Researcher: The target is a DinB-like domain-containing protein from Chloroflexota, and the binder is a 63-residue minibinder.

The target sequence: MSLTTRIQAIKDNLNQSQQYLNTILEQVDNRWETPVYSDGAAWNVRQLLIHLSVADKGMLGQIQRIVAGEEGVPEDFDLERYNRRSVEKRETMTVEEARAAIENAHQEILQWLDNIEDESVLDLEGRHGSLNIMTIEQILIIIGNHKRDHAKDIAKALNIE

The starting binder: MTLQELLKEIQDLIILSYINYLGPGRAKVVLINKKGKEKDFYAKSSEDLTDKEIEDIISFVKE

What is the site like?

Modeller: It spans helices, loops and a short stretch of strand, mixing hydrophobic target residues such as Trp43, Leu79 and Ile142 with the acidic Asp39, Glu80, Asp149 and Asp153. The binder lays its first strand across this surface. Every structure and outcome here is a computed prediction, and none comes from an experiment.

Researcher: Round one changes the binder's Tyr21 to His in the first strand and Asp40 to Glu in the third. What happens?

Modeller: The pair outperforms the start in silico and becomes the reference, the design that further edits build on. His21 keeps the tyrosine's contacts with target Trp43, Leu79 and Glu80 and adds a hydrogen bond to Asn83. Binder Ser45 also comes against target Glu80. Position 40, previously without a lasting contact, now puts its negative charge near target Asp149. Histidine seems the likelier help, but the edits are not separated.

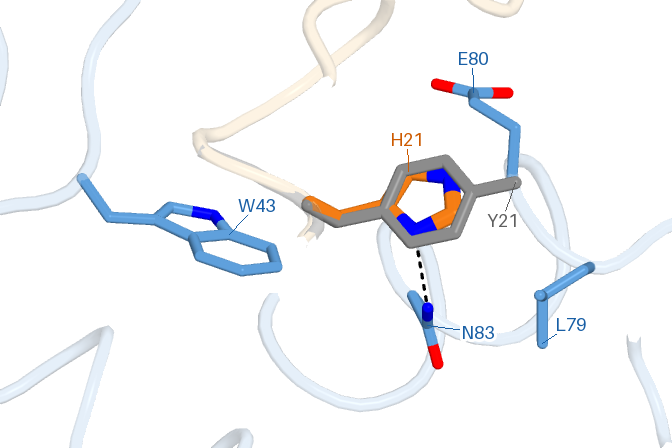
Tyr21 to His, with the old side chain gray, the new one orange, and target Trp43, Leu79, Glu80 and Asn83 blue. The close-ups each come from a single predicted structure, whose polar contacts are dashed; the discussion ignores those that don't recur across predictions.

Researcher: What about the next residue along, Leu22 to Thr?

Modeller: It underperforms the reference in silico. Both residues rest against target Tyr37 and share a backbone hydrogen bond with target Trp43, so the contacts alone don't explain it. Perhaps the smaller, more polar threonine covers the tyrosine ring less well.

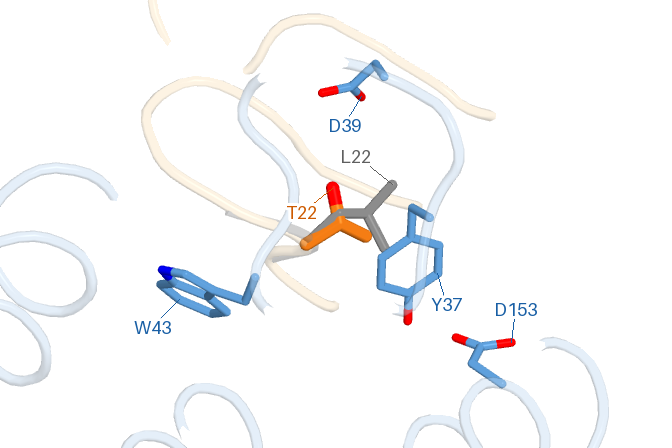
Leu22 to Thr, with target Tyr37, Asp39, Trp43 and Asp153.

Researcher: And Leu7 to Ile in the first helix, with Ser45 to Glu in a loop?

Modeller: Together they are predicted to destabilize the complex greatly. Position 7 only grazes target Asn132 either way. Glu45 lies against target Glu80 as serine does, but brings acid next to acid, and binder Gln4 and Gln11 lose contacts with the target's strand. Repulsion is a plausible cause, though isoleucine may share the blame.

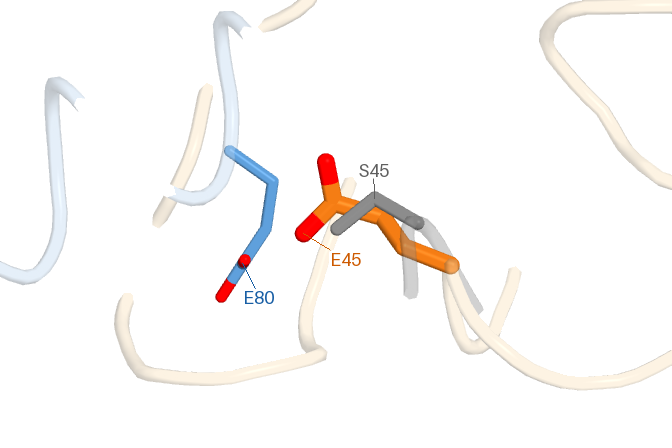
Ser45 to Glu, with target Glu80.

Researcher: How does Tyr18 to Phe, in the first strand, fare?

Modeller: In silico it underperforms by a wide margin. The ring still sits on target Ile142 and Asn145 and now meets His146, but without a hydroxyl it cannot hydrogen bond to Asp149. I infer that a polar tip suits this partly charged patch, whether or not that particular bond is the reason.

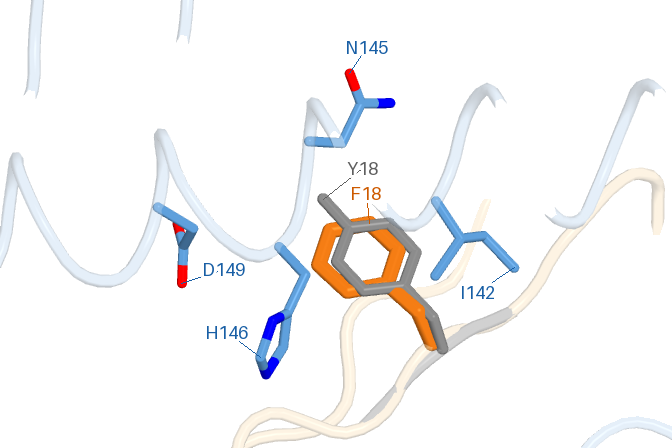
Tyr18 to Phe, with target Ile142, Asn145, His146 and Asp149.

Researcher: Round five changes Leu7 to Asn in the helix. What is the result?

Modeller: The edit is predicted to stabilize the complex, and it joins the reference. Where leucine only brushes target Asn132, asparagine hydrogen bonds to it, amide to amide. Binder Gln4 gains a bond to the backbone of target Gly129, and binder Lys8 meets target Leu131, suggesting a better seated helix. Meanwhile binder Tyr18 trades its bond to target Asp149 for contact with His146, so that bond appears dispensable.

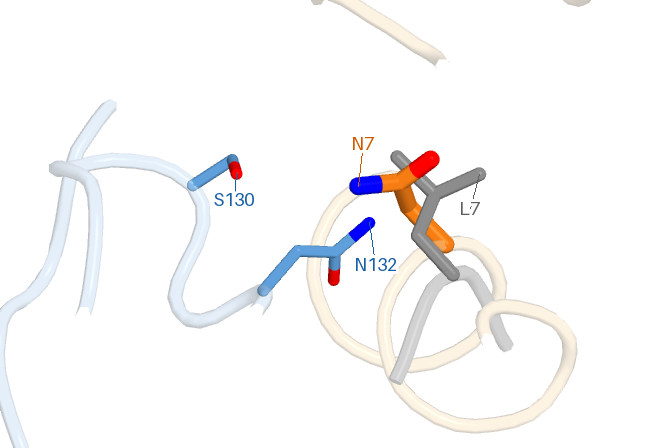
Leu7 to Asn, with target Ser130 and Asn132.

Researcher: What of Gln11 to Asn in the same helix, plus Glu47 to His in a loop?

Modeller: That combination heavily underperforms in silico. Asn11 keeps glutamine's contact with target Asn132 and its bond to the Ile133 backbone, adding a bond to Asn132. His47 removes a negative charge near target Asp78 and Glu80 and hydrogen bonds to Asp78. These changes look helpful and don't explain the result. Farther away, binder His21 loses close contact with target Asn83, as does binder Pro24 with target Trp43.

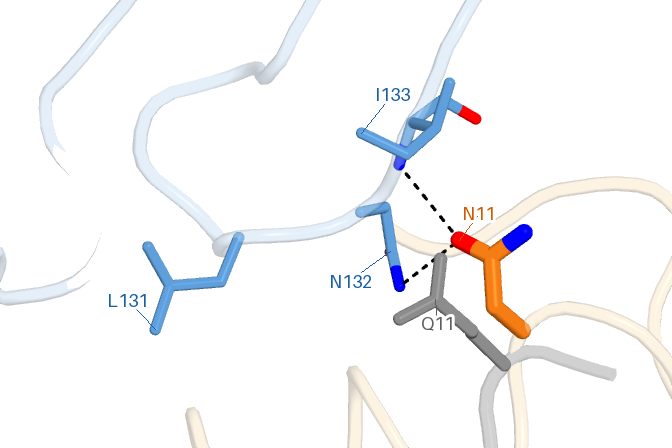
Gln11 to Asn, with target Leu131, Asn132 and Ile133.

Researcher: Back in the first strand, what does His21 to Lys do?

Modeller: A large destabilization is predicted. Histidine nestles among target Trp43, Leu79, Glu80 and Asn83, bonding to the last. The lysine variant has no reliably modelled placement, so I can only suspect that a flexible, charged chain is a poor substitute for a compact ring there.

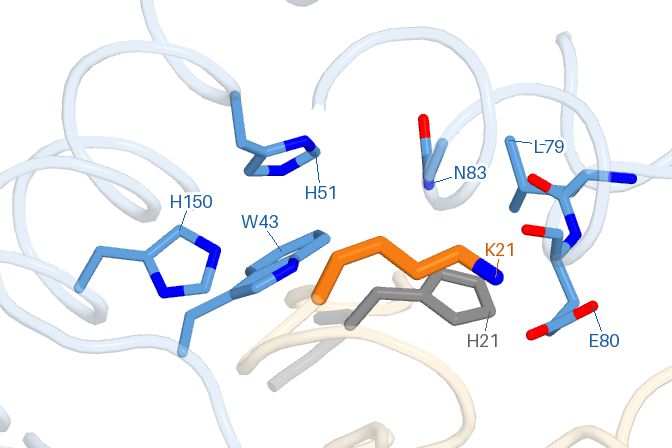
His21 to Lys, with the variant laid onto the earlier design's pose among target Trp43, Leu79, Glu80 and Asn83.

Researcher: And Ser17 to Tyr in the first strand, with Arg26 to Lys in the second?

Modeller: This design falls far short of the reference in silico. Serine's hydrogen bond to target Asn132 gives way to glancing contacts with His128, Ser130 and Asn132, while Lys26 preserves the salt bridge to target Asp39. The binder shifts, and its Gln4 loses its bonds to the target backbone. Tyrosine's bulk may be responsible, but this round cannot isolate it.

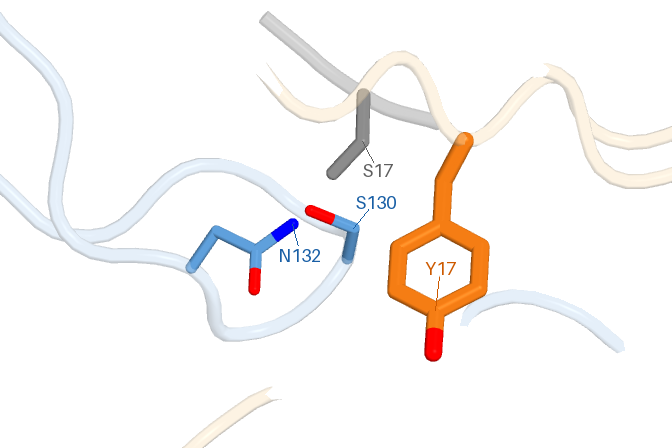
Ser17 to Tyr, with the old binder laid onto the new pose beside target Ser130 and Asn132.

Researcher: What about Pro24 to Thr, in the loop between those strands?

Modeller: It is predicted to destabilize the complex severely. Proline lies against target Trp43 and Arg84, whereas the threonine variant yields no trustworthy arrangement to inspect. Proline restricts the backbone, so it may hold this loop in a shape that fits the target.

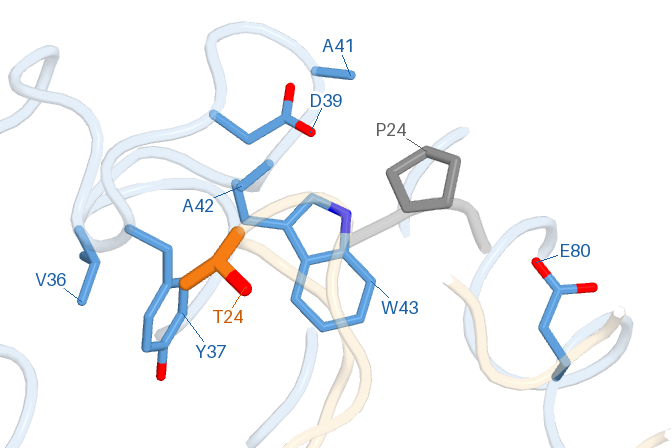
Pro24 to Thr, with the variant laid onto the earlier design's pose near target Tyr37, Asp39, Trp43 and Glu80.

Researcher: Round ten takes Lys28 to Asn in the second strand. How does it compare?

Modeller: The reference outperforms it in silico. Lysine forms salt bridges with target Asp149 and Asp153, while the shorter, neutral asparagine makes no lasting contact. New hydrogen bonds from binder Tyr18 and Tyr42 apparently do not make up for the missing positive charge beside these acids.

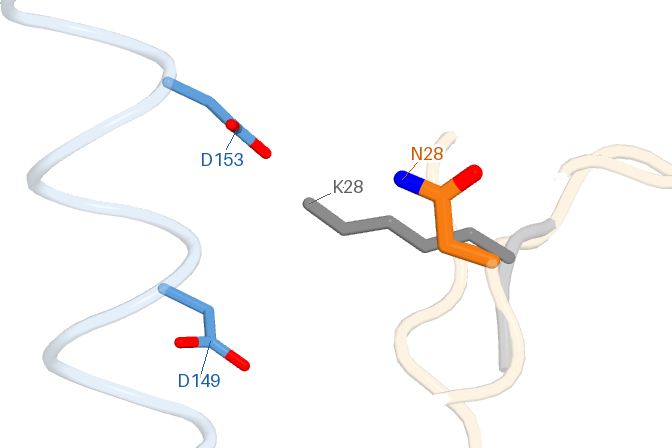
Lys28 to Asn, with target Asp149 and Asp153.

Researcher: Suppose two rings in the first strand change together, Tyr18 to His and His21 to Trp?

Modeller: They underperform sharply in silico. His18 retains contact with target Ile142, Asn145 and His146 and bonds to Asp149. Trp21 keeps histidine's neighbours and reaches target His51, but lacks the bond to Asn83. Binder Gln4 and Asn7 also lose hydrogen bonds. The larger ring might nudge the binder out of place, although either edit could be at fault.

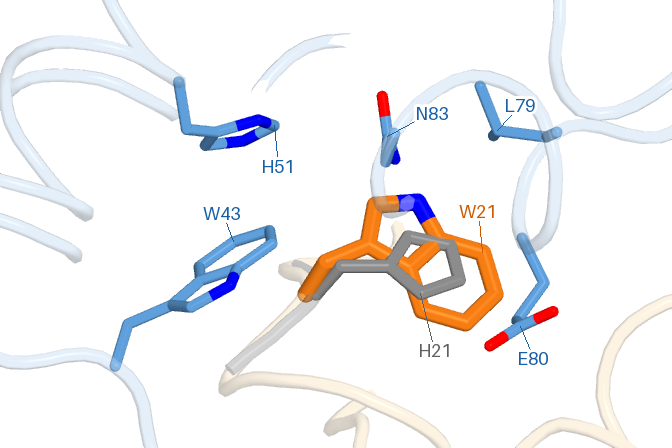
His21 to Trp, with target Trp43, His51, Leu79, Glu80 and Asn83.

Researcher: And His21 to Val alone?

Modeller: Valine is predicted to destabilize the complex. It still touches target Trp43, Leu79 and Asn83, but gives up the Glu80 contact and the hydrogen bond to Asn83. Hydrophobic contact seems to supply only part of what histidine offers.

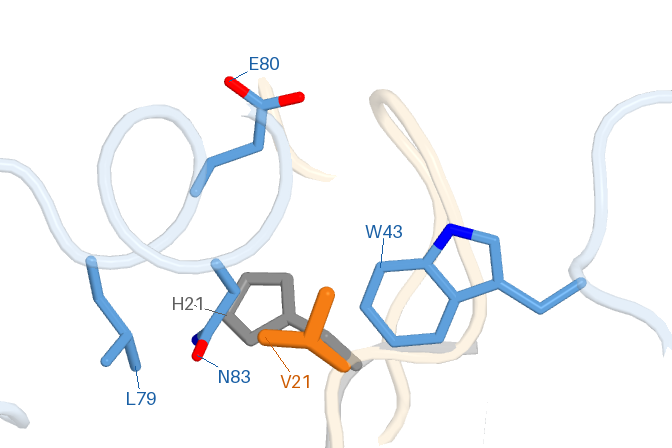
His21 to Val, with target Trp43, Leu79, Glu80 and Asn83.

Researcher: How about its neighbour, Leu22 to Met?

Modeller: That comes out about level in silico, so the reference keeps leucine. Methionine preserves the contact with target Tyr37 and the backbone bond to Trp43, though binder Pro24 slips off that tryptophan. Taken with threonine, this suggests that a fairly long hydrophobic side chain suits position 22.

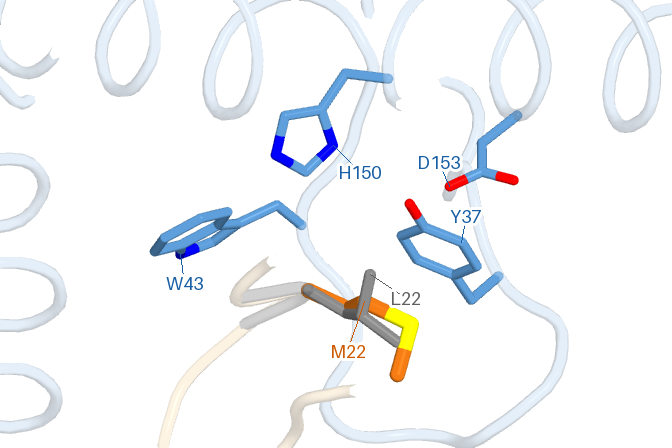
Leu22 to Met, with target Tyr37, Trp43, His150 and Asp153.

Researcher: In the helix, what follows from Asn7 to Glu?

Modeller: The prediction is a much less stable complex. Glutamate also hydrogen bonds to target Asn132, so that bond alone is not enough. Binder Gln4 loses its bonds to the backbone of target Phe77, Leu79 and Gly129, and binder Glu38 approaches the like charge of target Asp149. The extra length or charge may unseat the helix.

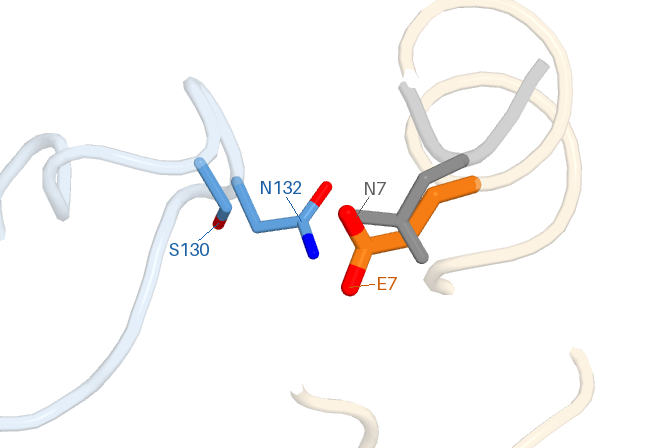
Asn7 to Glu, with target Ser130 and Asn132.

Researcher: What does Ser17 to Leu do in the first strand?

Modeller: It greatly underperforms in silico. Leucine cannot make serine's hydrogen bond to target Asn132, and merely skims that residue, Ser130, Met134 and Ile142. Binder Gln4 and Pro24 lose contacts too. As with tyrosine, the likely lesson is that this spot suits something small and polar.

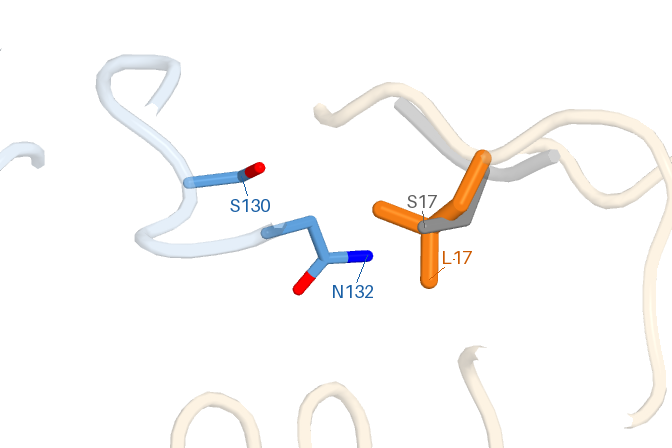
Ser17 to Leu, with target Ser130 and Asn132.

Researcher: And Lys8 to Ile, in the first helix?

Modeller: Isoleucine is predicted to destabilize the complex strongly. Lysine leans on target Leu131, but the variant cannot be placed with confidence, leaving the cause uncertain. Isoleucine branches close to the backbone and lacks lysine's reach and charge, any of which might matter.

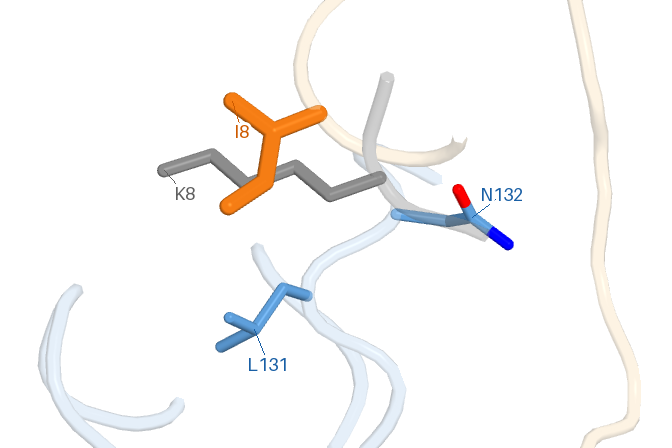
Lys8 to Ile, with target Leu131 and Asn132.

Researcher: Round seventeen pairs Asn20 to Asp with His21 to Tyr in the first strand. What happens?

Modeller: The pair underperforms substantially in silico. Asn20 touches target His146 and His150 and bonds to Asp149. Aspartate bonds instead to target His51, His146 and His150, but brings another acid into the neighbourhood of Asp149. Tyr21 loses contact with target Trp43 and bonds to Asn83 through its own backbone, while binder Gln4 loses its bonds to the target backbone. The two edits' shares are unresolved.

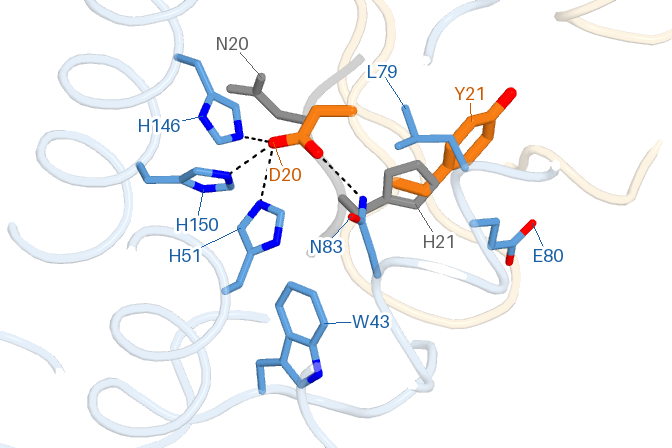
His21 to Tyr and Asn20 to Asp, with target Trp43, His51, Asn83, His146 and His150.

Researcher: What about Arg26 to Lys by itself?

Modeller: Predicted stability is essentially unchanged, and arginine stays. Either residue lies against target Asp39 and forms a salt bridge with it. This points to tyrosine at position 17 as the main problem in the earlier pairing.

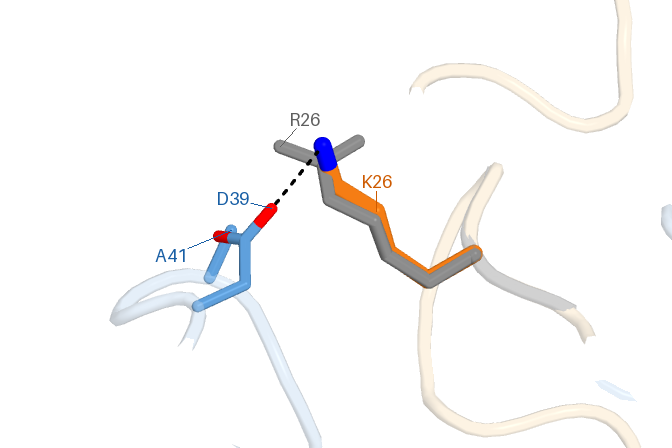
Arg26 to Lys, with target Asp39 and Ala41.

Researcher: And Asn20 to Leu in the first strand?

Modeller: Leucine outperforms asparagine in silico and is carried forward. It gives up the hydrogen bond to target Asp149 but fits against that residue, His146 and His150. Binder Tyr18 regains its bond to Asp149, while binder Lys28 loses its bridge to it. The bonds from binder Asn7 to target Asn132 and from binder Gln4 to target Gly129 also disappear. Nonpolar contact with the histidine rings plausibly outweighs those losses.

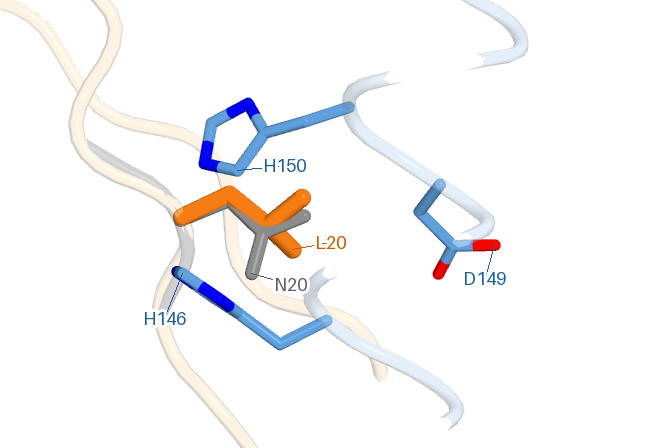
Asn20 to Leu, with target His146, Asp149 and His150.

Researcher: Which design is best overall?

Modeller: The one carrying Leu7 to Asn, Asn20 to Leu, Tyr21 to His and Asp40 to Glu. It far outperforms the start in silico, and its interface is predicted with confidence.

Its sequence: MTLQELNKEIQDLIILSYILHLGPGRAKVVLINKKGKEKEFYAKSSEDLTDKEIEDIISFVKE

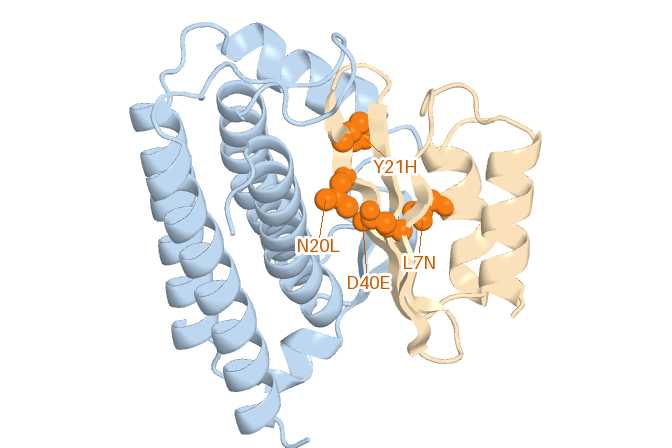
The whole final complex, with the target pale blue, the binder pale orange and the side chains that differ from the start as orange spheres.

Researcher: So what does this target want from a binder?

Modeller: The predictions favor a first strand that mixes polar and hydrophobic side chains. Position 17 suits a small hydrogen-bonding residue facing target Asn132, and position 18 a tyrosine over target Ile142 and Asn145. Leucine is favored at 20, against target His146 and His150, and histidine at 21, touching target Trp43 while bonding to Asn83. At 22, leucine or methionine covers target Tyr37.

Around that strand, they favor proline at 24 and positive charges facing the target's acids: arginine or lysine at 26 for Asp39, and lysine at 28 for Asp153. In the binder's helix they favor Asn7 and Lys8, with Gln4 and Gln11 bonding to the target backbone.

They disfavor bulk at 17, phenylalanine at 18, lysine or valine at 21 and glutamate at 7. An added acid beside target Glu80 is also suspect, though that evidence comes from a paired edit. Extra hydrogen bonds alone do not ensure better predicted binding, so each edit is best judged by what happens across the whole interface.